Nanobody mutants against the S4 domain protein YaaA

A methionine in a loop just past a β-strand is the landmark of this site on YaaA, an S4 domain-containing protein from a Caldilineaceae bacterium. The structures and binding effects described here may be plausible, but all are computed and none is measured.

Target: MEEYIKLDQFLKLARVVQTGGEAKFLIQSGEVTVNGVEETRRGRKLYHGDLVMIEGEEMLVMMHDVDEEDFDEQDTAEEDEVEQ

Starting nanobody: QVQLQESGGGLVQAGGSLRLSCAASGRTDSIAVVGWFRQAPGKEREFVATVLLSGGETVYADFVKGRFTLSRDNAKNMVYLQMNSLKPEDTAVYYCGASELLILSQRKGFYDYWGQGTQVTVSS

In silico complex, binder last:
């Protein structure tokens, strides 16, 4: 199963920011890393096991509250968001 | 509605061990993550360890260096922090926090439910 959450959505969910605009600003400032690499694209897809870090604090993405073998559905294949 | 209550704190000599417990009650089926934080006088609450209740995955702060072990007993709605090789700098009030969201987060602001804290004092 390939559930994901976009980085800007994740930062709101994780209570790092309150709005998408705040998320965009923070991500584009270069202060966020994903798996140890600076990420400036707000639409970066995050999957189970991805590690997001900001201000030296790690947040591990956990997406396994569903049966993985049952959820290999045809996705709404979302294109990567344009960063603008 | 989730209530958390810590226990197991106390006075211990350097090098000693304590086991802290975090008891959850209320709507415990909604909790996904339980974390431990600590706060020394005059300092901000800092991350110690967190665990995903469903799978048992854990994250530890770097200063733990294998001295602490986090475990859970879902049948009893308990999370335990076994602290070994305690040092005077481990002296703090220890808090457990909980969240309904599936993120193993080191950020205190992520956790919505908190216990009252339990004092751990490590004498030299």
């Amino acid at each position: 199963m390939e559930e994901y959450i976009k980085l800007d959505q994740f930062l709101k969910l994780a209570r790092v920011v309150q709005t998408g605009g705040e998320a965009k600003f923070l991500i584009q400032s270069g202060e966020v890393t994903v798996n140890g690499v600076e990420e400036t694209r707000r639409g970066r897809k995050l999957y189970h096991g991805d590690l997001v870090m900001i201000e030296g604090e790690e947040m591990l993405v956990m997406m396994h509250d569903v049966d993985e073998e049952d959820f290999d559905e045809q996705d709404t294949a979302e294109e990567d968001e344009v960063e603008q | 509605q989730v209530q958390l209550q810590e226990s197991g704190g106390g006075l211990v000599q350097a090098g000693g061990s304590l086991r802290l417990s975090c008891a959850a009650s209320g709507r415990t089926d909604s909790i996904a993550v339980v974390g431990w934080f600590r706060q020394a006088p005059g300092k901000e609450r800092e991350f110690v360890a967190t665990v995903l209740l469903s799978g048992g995955e854990t994250v530890y702060a770097d200063f733990v260096k294998g001295r602490f072990t986090l475990s859970r007993d879902n049948a009893k709605n308990m999370v335990y922090l076994q602290m070994n090789s305690l040092k005077p700098e481990d002296t703090a009030v220890y808090y457990c926090g909980a969240s309904e969201l599936l993120i193993l987060s080191q950020r205190k602001g992520f956790y919505d439910y908190w216990g009252q804290g339990t004092q751990v004092t490590v004498s030299s």

Numbering runs sequentially along each chain, without an antibody scheme. The methionine is target M62, which lies against the binder's CDR2 and CDR3. CDR3 also pairs with the target backbone at E58, L60 and M62, and reaches a helical patch at F10, L13 and A14. Each mutant is made from, and compared with, the baseline, meaning the best design so far.

1. Q: Is binding to the target preserved in the E57→W mutant? A: No, predicted binding is greatly reduced. Binder E57, in CDR2, rests against target M62, but with tryptophan there the complex has no reliable model. The bulky ring may not fit, although it could suit methionine chemically. The baseline stays.

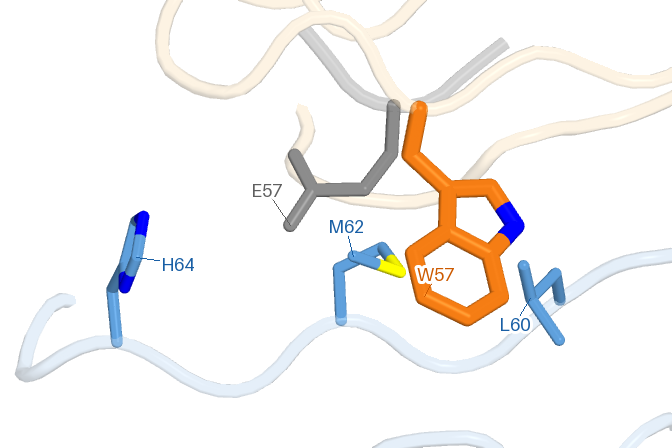
Binder E57→W near target L60, M62 and H64, with the old side chain gray, the new one orange and target residues blue. The close-ups each come from a single predicted structure, whose polar contacts are dashed; the text follows the consensus of the predictions, so the two can differ.

2. Q: Consider I103→V with F110→H. Does the pair raise, lower or preserve binding? A: It lowers predicted binding sharply. In CDR3, I103 nestles among target F10, L13, A14 and M59, and F110 covers A14. The mutant finds no dependable placement. Valine is shorter and histidine more polar, so either could weaken this hydrophobic contact. Neither is kept.

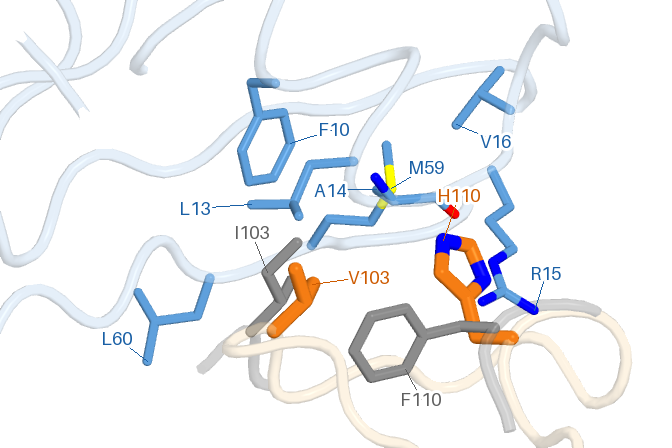
Binder I103→V and F110→H beside target F10, L13, A14 and M59.

3. Q: How would binding shift if the binder took on R107→Y? A: It would likely weaken a great deal. This CDR3 arginine lies along target V16, I54, E57 and M59 and forms salt bridges with target E55 and E57. Neutral tyrosine cannot replace that charge pairing, which may be why the mutant's position is uncertain. R107 stays.

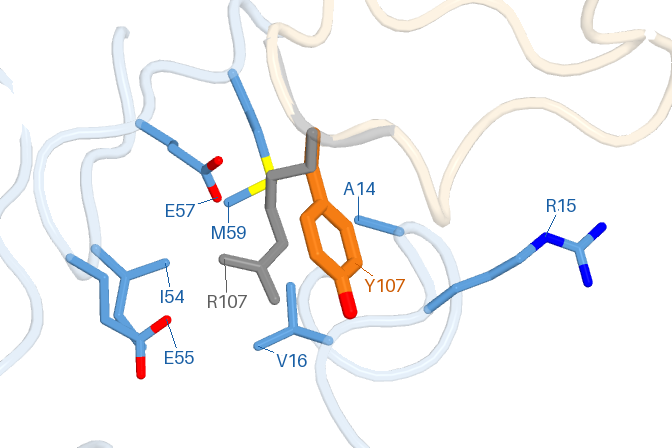
Binder R107→Y near target V16, E55 and E57, with the mutant laid onto the earlier design's pose.

4. Q: Does L102→K damage binding? A: It doesn't; predicted binding improves. CDR3 residue 102 keeps its backbone hydrogen bond and packing with target M62, while losing contact with D65. Lysine's long stem can pack much as leucine does, and its charge may suit this acidic target, though no new salt bridge appears. K102 joins the baseline.

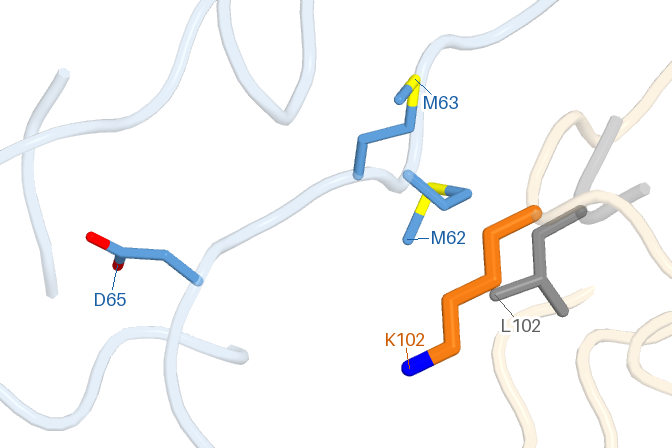
Binder L102→K beside target M62, M63 and D65.

5. Q: Is E100→D a favourable change for binding? A: Yes, it is predicted to be favourable. Neither the glutamate nor the shorter aspartate at this CDR3 position makes lasting contact with the target, so the contacts do not explain the gain. D100 is carried forward.

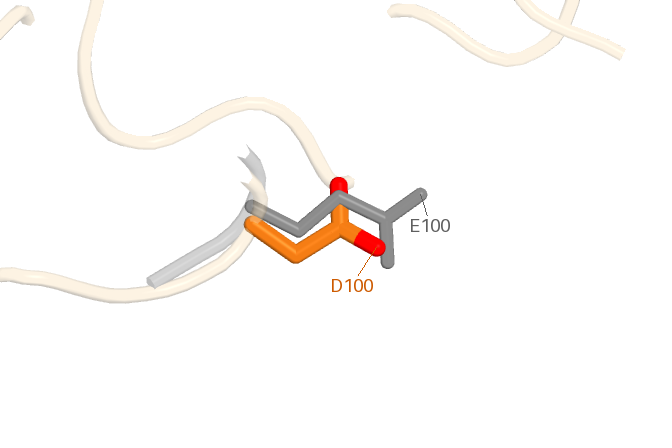
Binder E100→D, with no target residue close enough to be drawn.

6. Q: Does binding hold up in the G109→D mutant? A: It holds and improves, in the prediction. CDR3 residue 109 only grazes target R15, before and after. An acid near arginine is chemically reasonable, but no salt bridge forms and the cause is unclear. D109 enters the baseline.

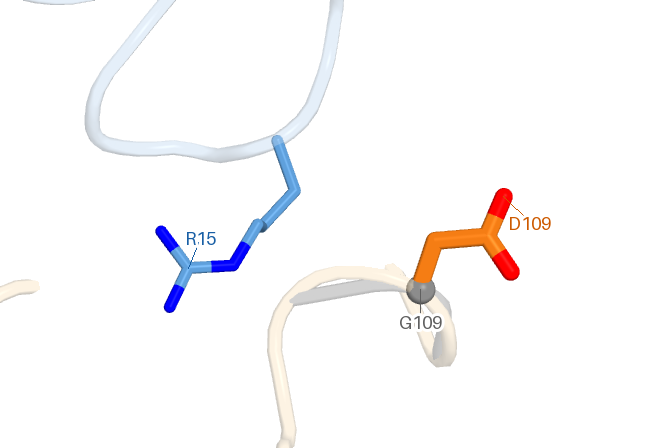
Binder G109→D near target R15, with the old binder laid onto the new pose.

7. Q: Consider R107→Y on this updated baseline. Does it raise, lower or preserve binding? A: It lowers predicted binding severely. R107 still pairs with target E55 and E57 and lies against V16 and M59. The tyrosine mutant again cannot be placed reliably, consistent with a need for those salt bridges. The baseline is unchanged.

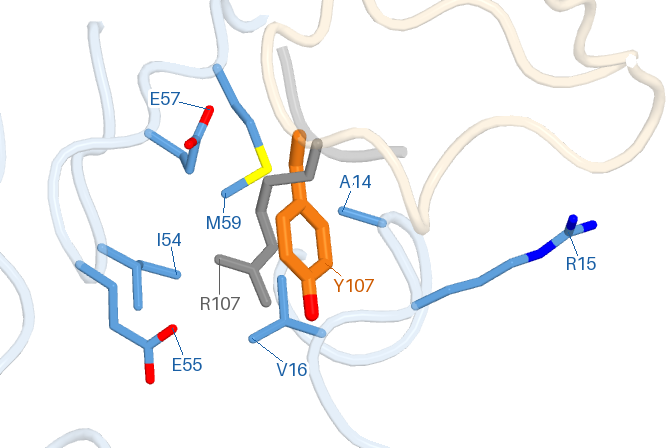
Binder R107→Y among target V16, E55, E57 and M59.

8. Q: How would binding shift with S99→N and Q106→T together? A: It would probably strengthen. In CDR3, N99 brushes target R15, whereas serine had no steady contact. T106 keeps glutamine's backbone pairing and packing with target E58, and trades packing against target E57 for a hydrogen bond, a role that suits its hydroxyl. Meanwhile, binder R107 gives up its salt bridges and hydrogen-bonds to the backbone of target R15. The credit cannot be divided between the mutations, and both are kept.

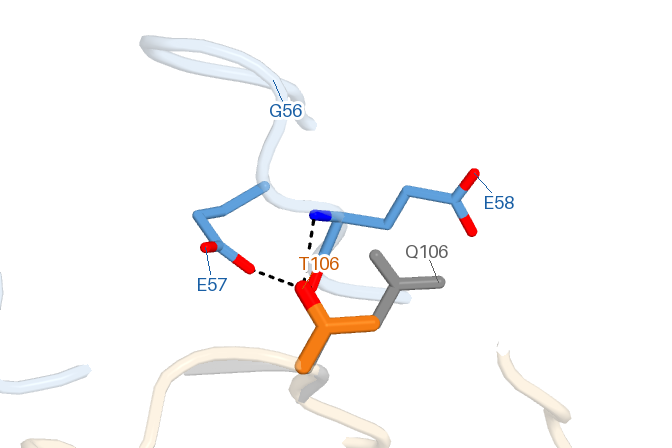
Binder Q106→T beside target G56, E57 and E58.

9. Q: Does K102→S damage binding? A: It doesn't; predicted binding is stable. Serine retains the backbone bond and packing with target M62, loses lysine's contact with H64, and adds packing and a backbone bond with M63. A positive charge therefore seems dispensable here. With no clear gain, K102 remains.

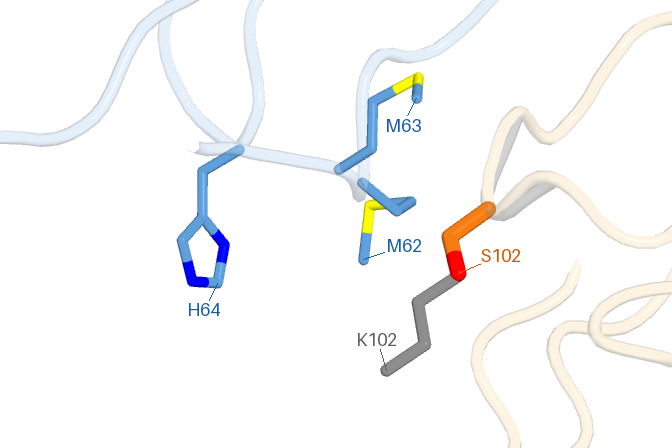
Binder K102→S beside target M62, M63 and H64.

10. Q: Is R107→Y favourable on the present baseline? A: It is predicted to be about neutral. Arginine now bonds to the backbone of target R15 and lies against V16 and E57. Tyrosine loses the bond, keeps that packing and adds M59. The swap is probably tolerable because there are no longer salt bridges to lose. R107 is retained.

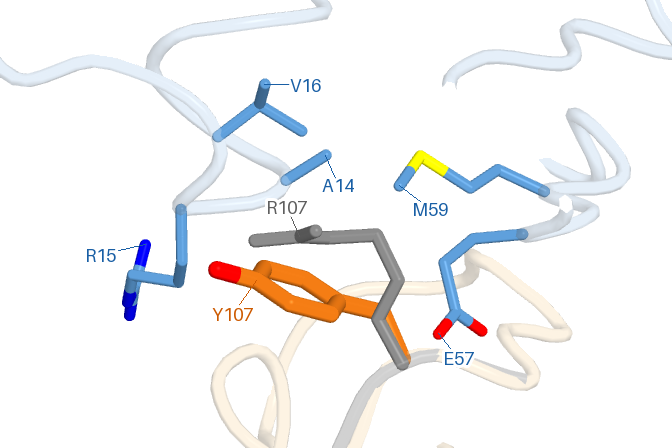
Binder R107→Y near target R15, V16, E57 and M59.

11. Q: Is binding preserved in the mutant with S54→I and K102→S? A: No, it is predicted to fall steeply. In CDR2, I54 meets target H64, where baseline serine has no steady contact. S102 holds on to target M62 but leaves H64. Binder E57 gains a hydrogen bond to H64 and I103 gains contact with L13, while R107 loses its bond to the R15 backbone. Since K102→S alone is neutral, suspicion falls on I54. The pair is dropped.

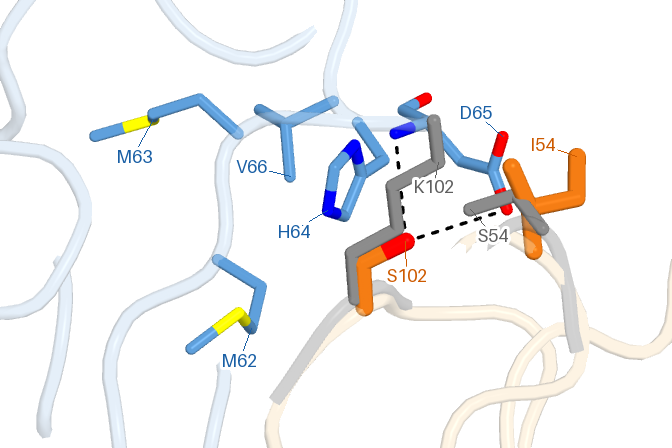
Binder S54→I and K102→S near target M62, H64 and D65.

12. Q: Consider I103→Y. Does it raise, lower or preserve binding? A: It lowers predicted binding greatly. Isoleucine sits among target F10, A14 and M59, while the tyrosine mutant yields no trustworthy complex. This nonpolar pocket may have no room for a large ring with a polar tip. I103 stays.

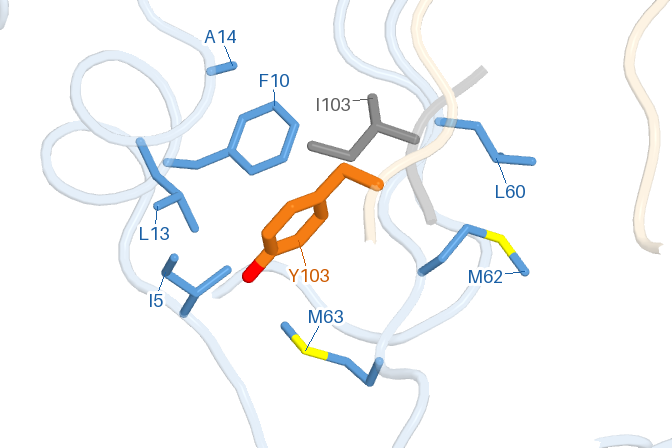
Binder I103→Y near target F10, L13 and A14.

13. Q: How would binding shift with S54→I alone? A: It would likely weaken markedly. Neither residue contacts the target steadily, yet binder R107 again loses its bond to the backbone of target R15. The branched side chain may disturb the binder's loops, but local contacts give no explanation. S54 stays.

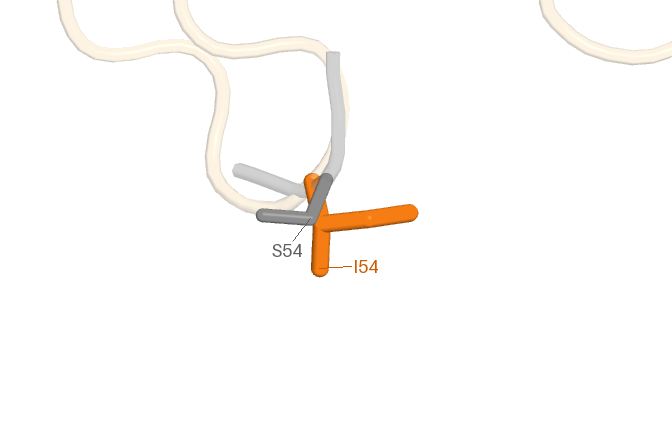
Binder S54→I, with no target residue close enough to be drawn.

14. Q: Does the reversion D109→G damage binding? A: It doesn't; predicted binding is about the same. Both residues only skim target R15. Whatever aspartate contributes in mutant 6 seems unnecessary in this background. The baseline keeps D109.

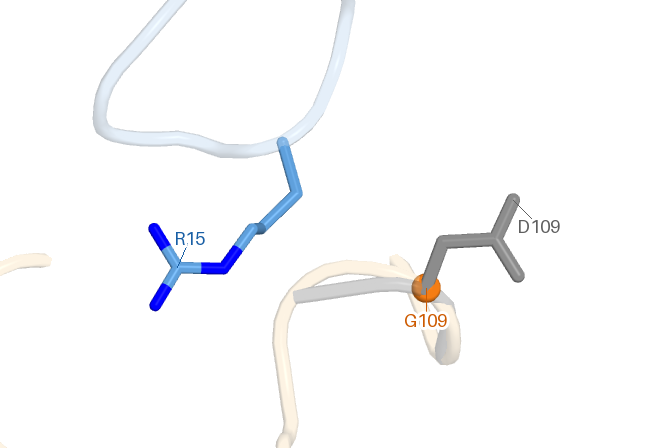
Binder D109→G near target R15.

15. Q: Is L52→D a favourable change? A: No, it is predicted to be strongly unfavourable. CDR2 residue 52 touches target M62 in both forms, but a charged carboxylate is probably a poor partner for nonpolar methionine. Binder R107 also loses its bond to the R15 backbone. L52 is retained.

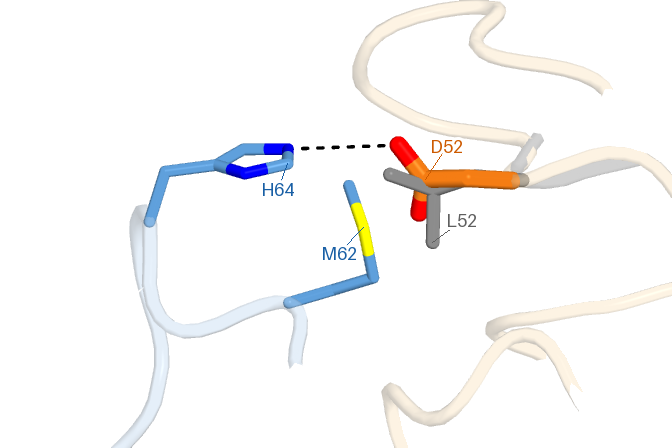
Binder L52→D beside target M62 and H64.

16. Q: Does binding survive in the L52→P mutant? A: Predicted binding is much reduced. Proline still touches target M62, but binder E57 no longer does, and I103 picks up target L13. Proline lacks leucine's reach and constrains the backbone. Together with the aspartate result, this suggests that leucine's nonpolar bulk and shape matter. The baseline stands.

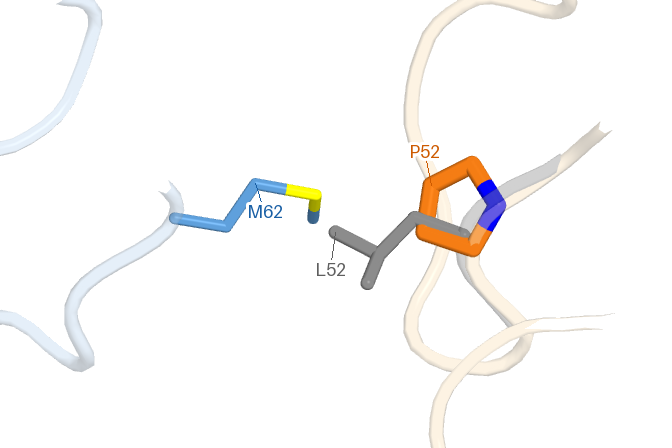
Binder L52→P beside target M62.

17. Q: Consider L101→N with I103→Y. Does the pair raise, lower or preserve binding? A: It lowers predicted binding drastically. In the baseline's CDR3, L101 leans on target L13 and I103 occupies the F10, A14 and M59 pocket. The mutant has no convincing placement. I103→Y is damaging by itself, so the effect of asparagine is unknown. Neither is kept.

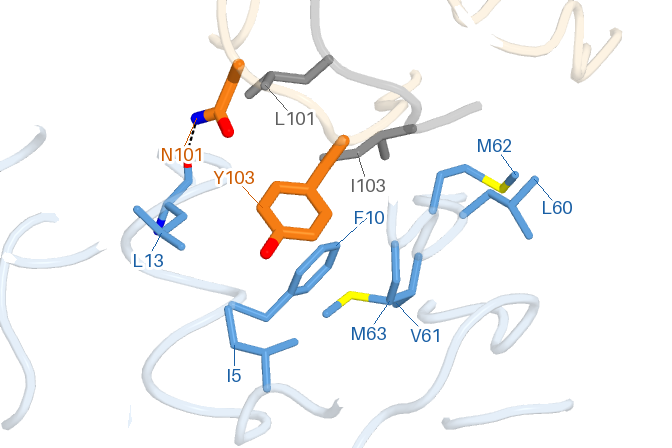
Binder L101→N and I103→Y near target F10, L13 and M62.

The best design overall is mutant 8, carrying S99→N, E100→D, L102→K, Q106→T and G109→D. It is predicted to bind far better than the start, with a confidently modelled interface.

Final nanobody: QVQLQESGGGLVQAGGSLRLSCAASGRTDSIAVVGWFRQAPGKEREFVATVLLSGGETVYADFVKGRFTLSRDNAKNMVYLQMNSLKPEDTAVYYCGANDLKILSTRKDFYDYWGQGTQVTVSS

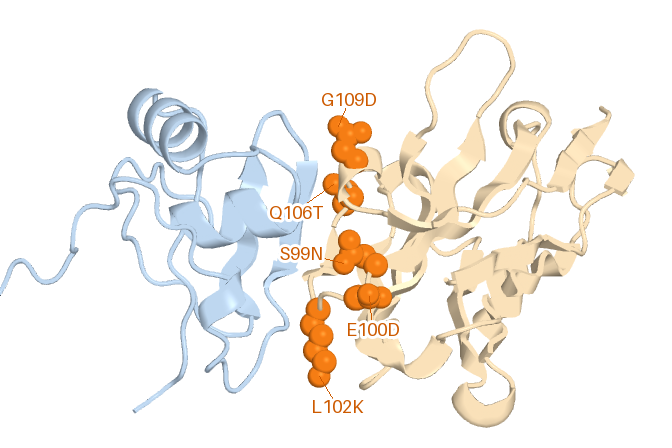
The whole final complex, with the target pale blue, the binder pale orange and side chains that differ from the start as orange spheres.

What does this target want? The predictions favour a CDR3 whose residues 102, 104 and 106 pair backbone to backbone with target M62, L60 and E58. Lysine or serine serves at 102, leucine at 104 covers L60 and M62, and threonine at 106 offers a hydrogen bond to target E57. They also favour nonpolar cover for the helical patch: isoleucine at 103, flanked by L101 and F110, though these two are never mutated alone. Binder L52 and E57 lie against target M62, and binder D112 forms a salt bridge with target R15. Position 107 appears to need arginine while it pairs with the target's glutamates, and otherwise accepts tyrosine. Aspartate is preferred to glutamate at 100, for reasons the contacts leave open.

The predictions argue against tyrosine at binder 103, tryptophan at 57, isoleucine at 54, aspartate or proline at 52, and the combination of V103 with H110.